User: A valine on one of the target's strands pairs backbone to backbone with this nanobody's CDR3. The target is a Streptomyces resolvase/invertase-type recombinase catalytic domain-containing protein, possibly just one domain of it.

Target sequence: MPDTFAAFSALVPPAVRAAPIGSVALYAVVPSEADGTRVLDELRSYIAGRGWHVPVGCAVADVGVLGADRHRSGWRRVRRAVQAQAITGLVVPCFAHIGHRWADWNRERTWLLRRGLFVMATDPTALPVGVSPEEVLAHE

Starting nanobody: QVQLQESGGGLVQAGGSLRLSCAASGSVFSRFFMTWYRQAPGKQREWVATMNSGGRINYASSVEGRFTLSRDNAKNTVYLQMNSLKPEDTAVYYCNLQLFMFEYWGQGTQVTVSS

A model of the two together, with the target as the first chain:
């Protein structure tokens, strides 16, 4: 999907600068708030030395079960940060945190790809149900 | 598959210059982040500079003003021009490509800066 000229660098007006390269969100779905703190700290350790930073409010955990079909307020915050061009990348424990089932995962994956983010997982081999390694390789 | 090949390393006297290249082969880069890292003996790998496919660039404070990233679209190659080199710039320099959900690393090229 080709966006207008605005989509490549200017979903944000020219007078407002997009976030620096390596402004990343950390995101996880976790069983409890205590697990959230621990997992977010593990993600911070994963990105140490990469030159990335986490903007205020962009280290977010949703308490729940992977695959829950209710709204995830933390994920909505991540999506708003993407739309505002406040982040250029996303770090998760594994790709299933973006979407549990193939259709949900593919929708969010495609949305992120078209907005030019990178997405990293600390365990990139743990894939969502029904997702093949070839689908993770796709980057058109 | 994407393969990365660094080149341009070598021995240079302090104050000198080197130009590192990172050439990518394989699938076309439409949305990417290209990063140079370096690792000195006994130290952790350190971020040096990143360029995205749109041409935006960030540098580590330790190299800003001395190092310049650029690219040659026709050759799928990114360059790191290193000027005013110091002995503390001595390291193996690694090229890293982030292509959406995938990360690729080159094998590294040695830069040695003698005093």
């Amino acid at each position: 999907m080709p966006d207008t000229f605005a989509a490549f660098s200017a979903l944000v007006p020219p007078a407002v600068r997009a976030a620096p390269i390596g402004s990343v969100a950390l995101y996880a779905v976790v069983p409890s708030e205590a697990d959230g703190t621990r997992v977010l700290d593990e993600l911070r350790s994963y990105i140490a030395g990469r030159g990335w930073h986490v903007p205020v409010g962009c280290a977010v955990a949703d308490v729940g079960v992977l695959g829950a079909d209710r709204h995830r307020s933390g994920w909505r915050r991540v999506r708003r940060a993407v739309q505002a061009q406040a982040i250029t990348g996303l770090v998760v424990p594994c790709f299933a945190h973006i979407g549990h089932r193939w259709a949900d995962w593919n929708r969010e994956r495609t949305w992120l790809l078209r907005r030019g983010l990178f997405v990293m997982a600390t365990d990139p081999t743990a894939l969502p149900v029904g997702v093949s390694p070839e689908e993770v390789l796709a980057h058109e | 598959q994407v393969q990365l090949q660094e080149s341009g390393g070598g021995l240079v006297q302090a104050g000198g210059s080197l130009r590192l290249s990172c050439a990518a082969s394989g699938s076309v880069f439409s949305r990417f982040f290209m990063t140079w890292y370096r690792q000195a003996p006994g130290k952790q790998r350190e971020w040096v500079a990143t360029m995205n496919s749109g041409g935006r660039i960030n540098y580590a404070s330790s190299v800003e003003g001395r190092f310049t990233l650029s690219r040659d679209n026709a050759k799928n190659t990114v360059y790191l021009q290193m000027n005013s080199l110091k002995p503390e710039d001595t390291a193996v320099y690694y090229c890293n490509l982030q292509l959406f959900m995938f990360e690729y690393w080159g094998q590294g090229t040695q830069v040695t800066v003698s005093s």

How should I read the comparisons?

Model: Every structure, gain, loss and tie here is a computational estimate, not a measurement. Each candidate modifies the incumbent, the best design so far. Changes are always in the binder, whose numbering is sequential rather than an antibody scheme.

User: Tell me plainly whether p.Phe100Gly helps or harms binding.

Model: It harms predicted binding. In CDR3, Phe100 rests against target Arg109, Leu112, Leu113 and Val119. Glycine keeps the backbone hydrogen bond to Val119 but gives up that packing.

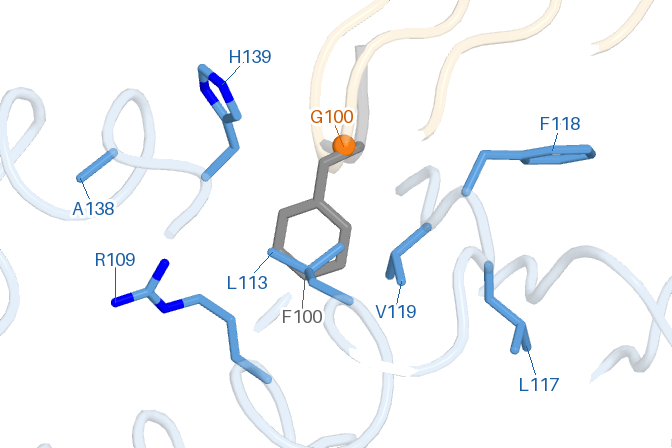
p.Phe100Gly near target Arg109, Leu113 and Val119, with the old side chain gray, the new orange and target residues blue. Throughout, dashed lines are the polar contacts of just the one model drawn; the text counts only contacts that most of the models share.

User: Does p.Gln98Ile strengthen the binder's hold?

Model: Yes, predicted binding strengthens greatly. This CDR3 position keeps its contacts with target Trp52 and Phe118 and adds Met120. That greasy patch probably suits a hydrocarbon better than a polar amide. This candidate becomes the incumbent.

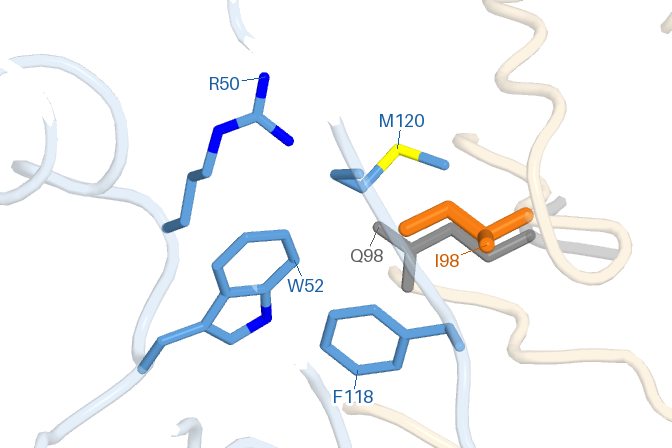
p.Gln98Ile with target Trp52, Phe118 and Met120.

User: I'm worried p.Leu99Arg might wreck binding. Should I be?

Model: No, predicted binding hardly moves. Leu99 in CDR3 has no steady partner, while arginine forms a salt bridge with target Glu140. An exposed charge pair may gain little over contact with water. Leucine stays.

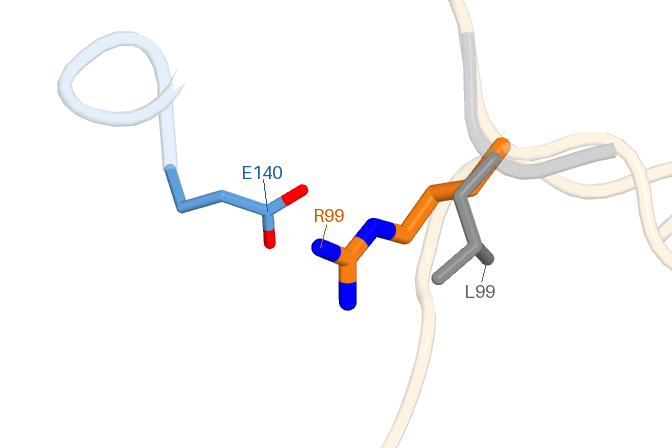
p.Leu99Arg with target Glu140.

User: Would p.Phe100Tyr bind more weakly than the incumbent, or more strongly?

Model: More weakly, by prediction. Tyrosine keeps the backbone bond and touches target Leu113 and His139, but loses packing against Arg109, Leu112 and Val119. Its hydroxyl may stop the ring from settling in.

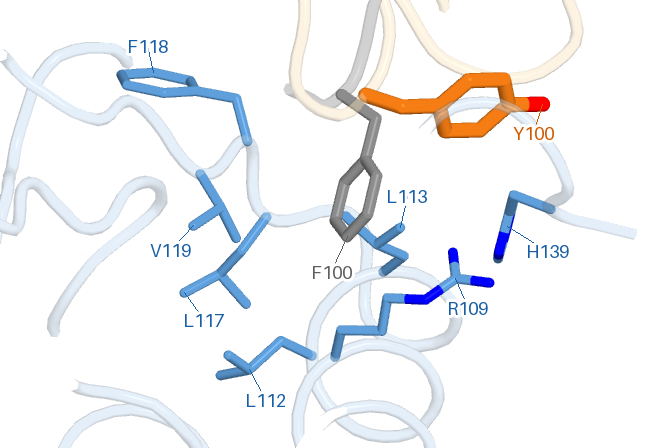
p.Phe100Tyr with target Arg109, Leu112, Leu113 and His139.

User: Does p.Phe100Leu + p.Met101Leu help or harm?

Model: It harms predicted binding severely. Leu100 only grazes target Phe118 and Val119, without the backbone bond. Leu101 keeps methionine's contacts with target Phe95, Trp105, Val119 and Val136 but loses Arg109. This candidate cannot apportion the blame.

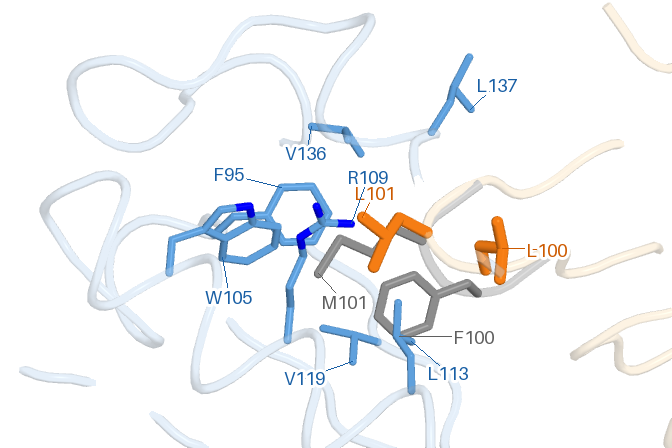
p.Phe100Leu + p.Met101Leu with target Phe95, Trp105, Arg109 and Val119.

User: Does p.Phe100Gly strengthen the hold with Ile98 in place?

Model: No, predicted binding stays roughly level, and Phe100 remains. The ring's packing again vanishes, while binder Met101 reaches target Leu113 and binder Trp47 gains a backbone bond to target Gly49. These may compensate, though the contacts don't clearly explain the milder result.

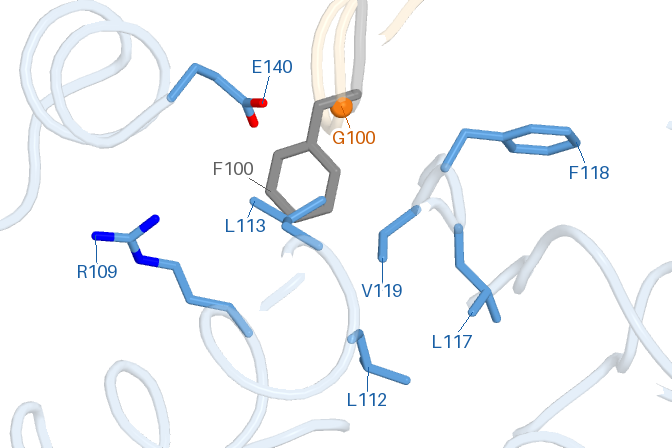
p.Phe100Gly with target Arg109, Leu112, Leu113 and Val119.

User: Should I worry about p.Arg56Gly + p.Phe100Tyr?

Model: Yes, binding is predicted to worsen. In CDR2, glycine loses arginine's hydrogen bond to the backbone of target Ala19 and only brushes Ile21. Tyr100 shifts as before. Tyrosine alone already scores a loss, so glycine's share is unclear.

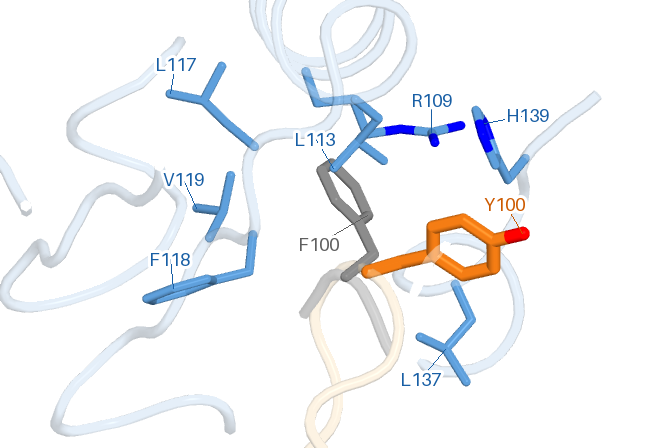
p.Phe100Tyr with target Arg109, Leu113, Val119 and His139.

User: Would p.Phe100Leu alone bind more weakly or more strongly?

Model: Much more weakly, the model suggests. Leucine keeps the backbone bond and touches target Leu113 and His139, but no longer packs against Arg109, Leu112 or Val119. Since glycine is tolerated in this incumbent, poor fit seems likelier than simple loss of bulk.

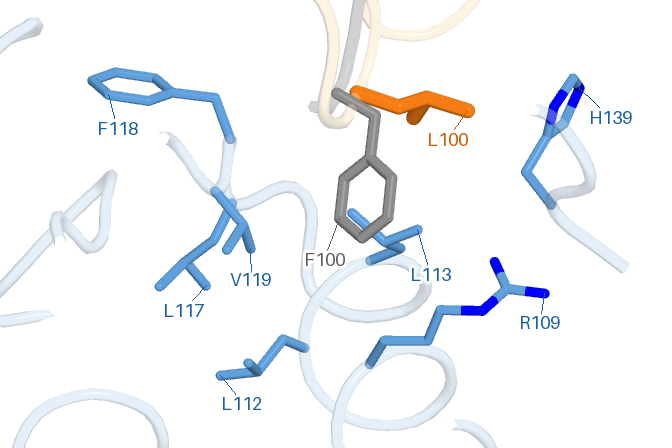
p.Phe100Leu with target Arg109, Leu112, Leu113 and His139.

User: Plainly, does p.Phe100Val help or harm?

Model: It does heavy harm to predicted binding. The backbone bond survives, but valine packs only against target Leu113. A branched side chain may sit awkwardly where a flat ring fits.

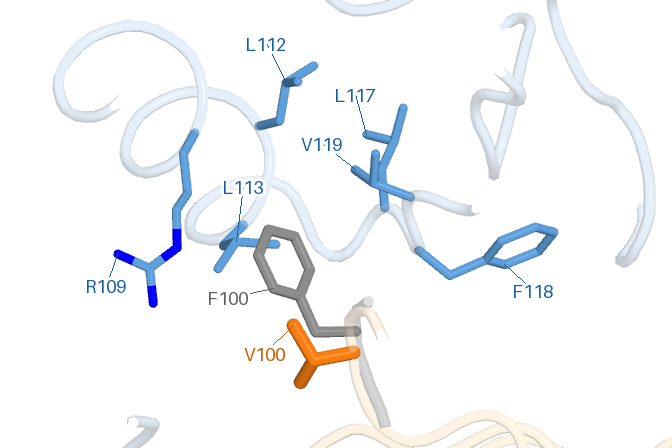
p.Phe100Val with target Leu112, Leu113 and Val119.

User: Does p.Asn52Phe tighten the binder's grip?

Model: No, predicted binding weakens. Both residues at this CDR2 position touch target Ile21, so the ring finds no new partner. Binder Arg31, Phe33 and Asn58 each lose a contact, perhaps because the extra bulk nudges the loops. Asparagine stays.

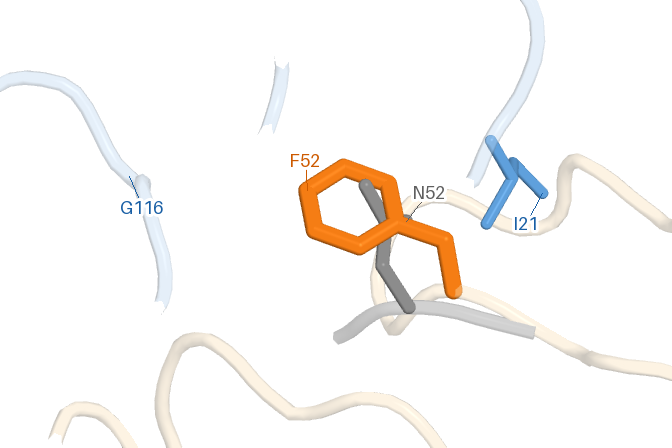
p.Asn52Phe with target Ile21 and Gly116.

User: Might p.Arg56Lys + p.Phe102Asn wreck binding?

Model: No, it is expected to enhance it, and this becomes the incumbent. Lys56 stays against target Ile21 but loses the bond to Ala19. In CDR3, Asn102 trades packing against target Val136 for a hydrogen bond to its backbone, still touching Leu137. Binder Leu99 and Phe100 also gain target His139. The new bond may help, but neither change is isolated.

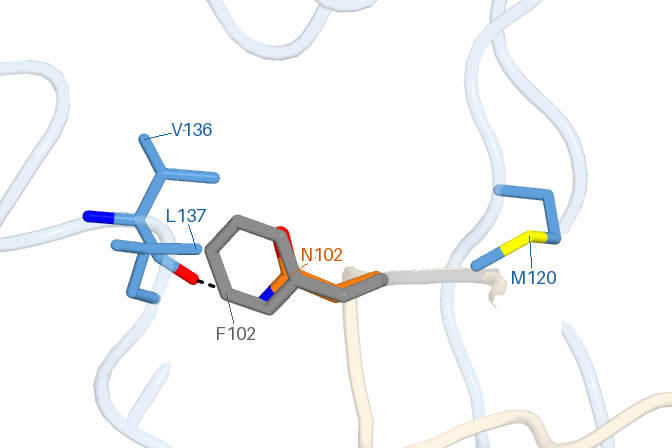
p.Phe102Asn with target Met120, Val136 and Leu137.

User: On this incumbent, would p.Phe100Tyr be weaker or stronger?

Model: Weaker, according to the prediction. Tyrosine picks up target Ala138 but again gives up packing against Arg109, Leu112 and Val119, which suggests the hydroxyl still displaces the ring.

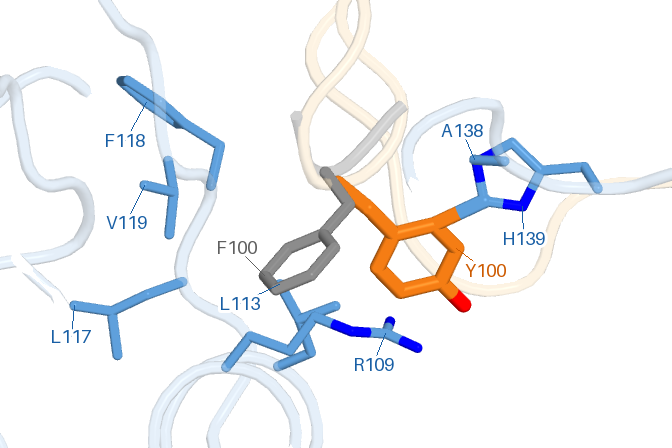
p.Phe100Tyr with target Arg109, Leu113, Ala138 and His139.

User: Does p.Phe100Leu help or harm here?

Model: It harms predicted binding badly. Leucine keeps the backbone bond but packs only against target Leu113 and His139, and binder Met101 loses target Val136. Being hydrophobic is apparently not enough.

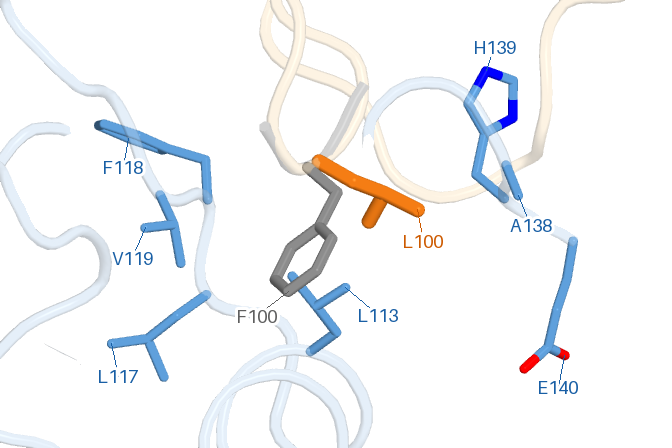
p.Phe100Leu with target Leu113, Val119 and His139.

User: Does p.Phe33Leu strengthen the hold?

Model: No, predicted binding stays about where it is, so Phe33 remains. This CDR1 position keeps target Phe118 and swaps Ile21 for Trp52, plausibly an even exchange of nonpolar contacts.

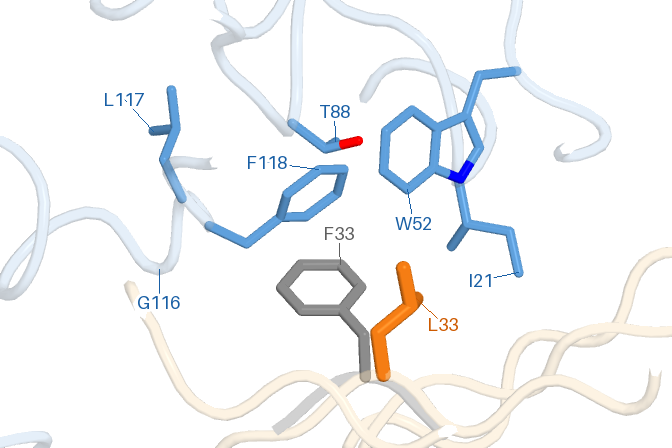
p.Phe33Leu with target Ile21, Trp52 and Phe118.

User: Should p.Thr50Ile worry me?

Model: No, it seems to leave predicted binding alone. In CDR2, isoleucine keeps target Ile21 and adds Gly51. Hydrogen bonds from binder Ser30 and Tyr37 disappear, possibly cancelling the extra packing. Threonine stays.

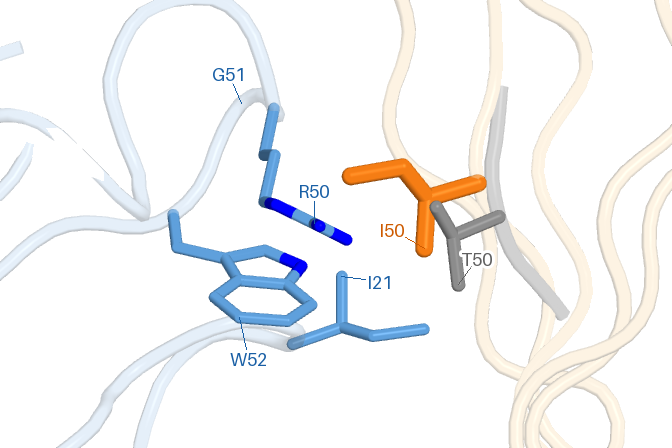
p.Thr50Ile with target Ile21, Arg50 and Gly51.

User: Would p.Phe100Ile + p.Glu103Val be weaker or stronger?

Model: Far weaker, as predicted, and the model cannot place the binder reliably, so its contacts are unknown. The changes remove both the ring and the CDR3 glutamate that forms a salt bridge with target Arg50 and touches Met120. Either could matter.

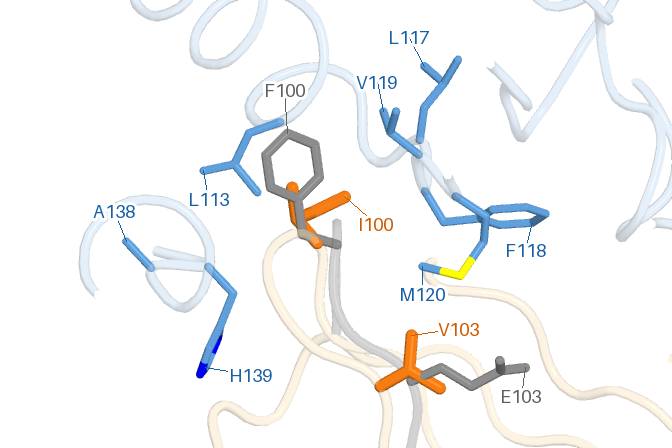
p.Phe100Ile + p.Glu103Val laid onto the incumbent's pose, with target Leu113, Val119 and Met120.

User: Tell me whether p.Asn58Lys + p.Asn102Leu helps or harms.

Model: Neither, really, in the prediction, so both asparagines stay. In CDR2, Lys58 touches target Ile21 instead of bonding to its backbone. Leu102 keeps target Leu137 but loses the bond to Val136. Neither bond looks essential, unless the changes offset each other.

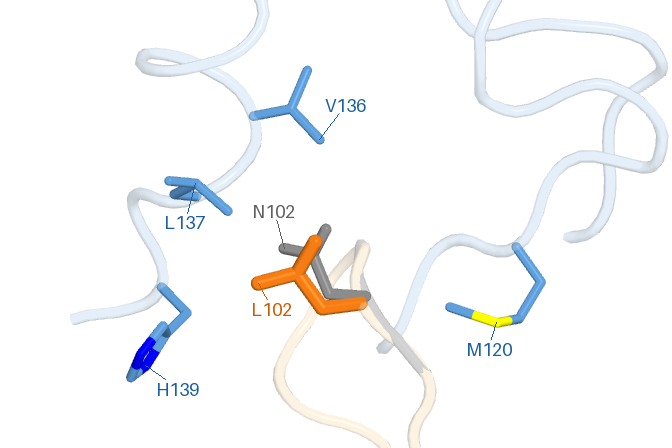
p.Asn102Leu with target Val136, Leu137 and His139.

User: Does p.Asn58Asp + p.Phe100Ile strengthen binding?

Model: No, predicted binding falls sharply. Asp58 keeps the bond to target Ile21 and adds packing there. Ile100 keeps its backbone bond but packs only against target Leu113. The resemblance to valine points toward position 100, though aspartate's charge could contribute.

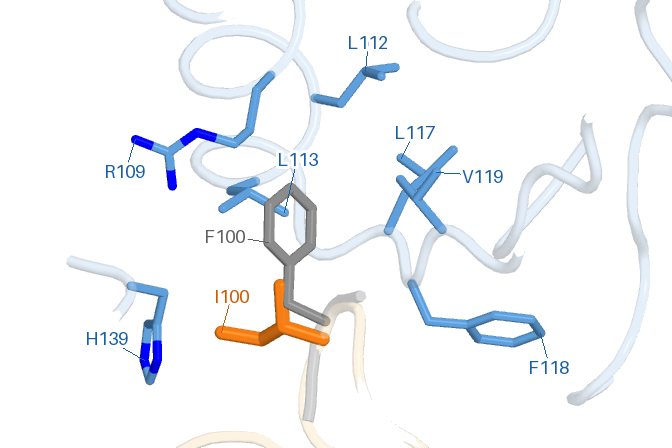
p.Phe100Ile with target Arg109, Leu112, Leu113 and Val119.

User: Which design comes out best overall?

Model: The one carrying p.Arg56Lys + p.Gln98Ile + p.Phe102Asn. It is predicted to bind far better than the start, with a confidently modelled interface.

Final sequence: QVQLQESGGGLVQAGGSLRLSCAASGSVFSRFFMTWYRQAPGKQREWVATMNSGGKINYASSVEGRFTLSRDNAKNTVYLQMNSLKPEDTAVYYCNLILFMNEYWGQGTQVTVSS

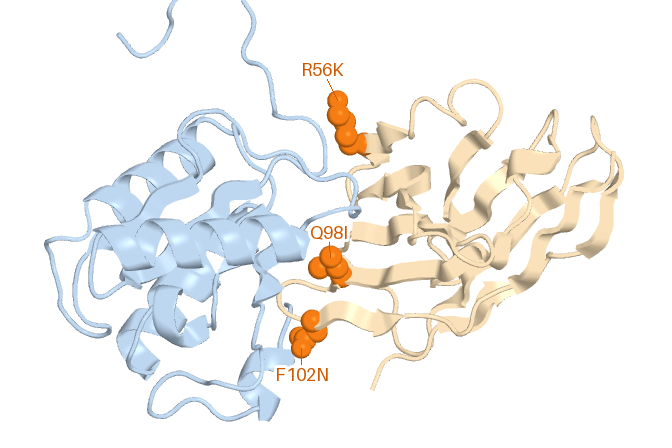
The final complex, with the target pale blue, the binder pale orange and side chains that differ from the start as orange spheres.

User: What does this target want from a binder?

Model: The predictions favor a largely hydrophobic CDR3 lying along the target strand from Phe118 to Met120. Binder Ile98, against target Trp52, Phe118 and Met120, gives the clearest gain. Position 100 favors phenylalanine, with its backbone bonded to target Val119 and its ring against the helix bearing Leu112 and Leu113. Binder Met101 reaches target Phe95 and Trp105, and binder Glu103 pairs with target Arg50. Both seem worth keeping, though neither is changed alone.

Lys56 and Asn102 are favored as a pair, while binder positions 33, 50 and 99 tolerate the alternatives tried. The predictions argue against a bulky ring at 52 and against tyrosine or, especially, branched aliphatic side chains at 100, where even glycine fares better than leucine or valine.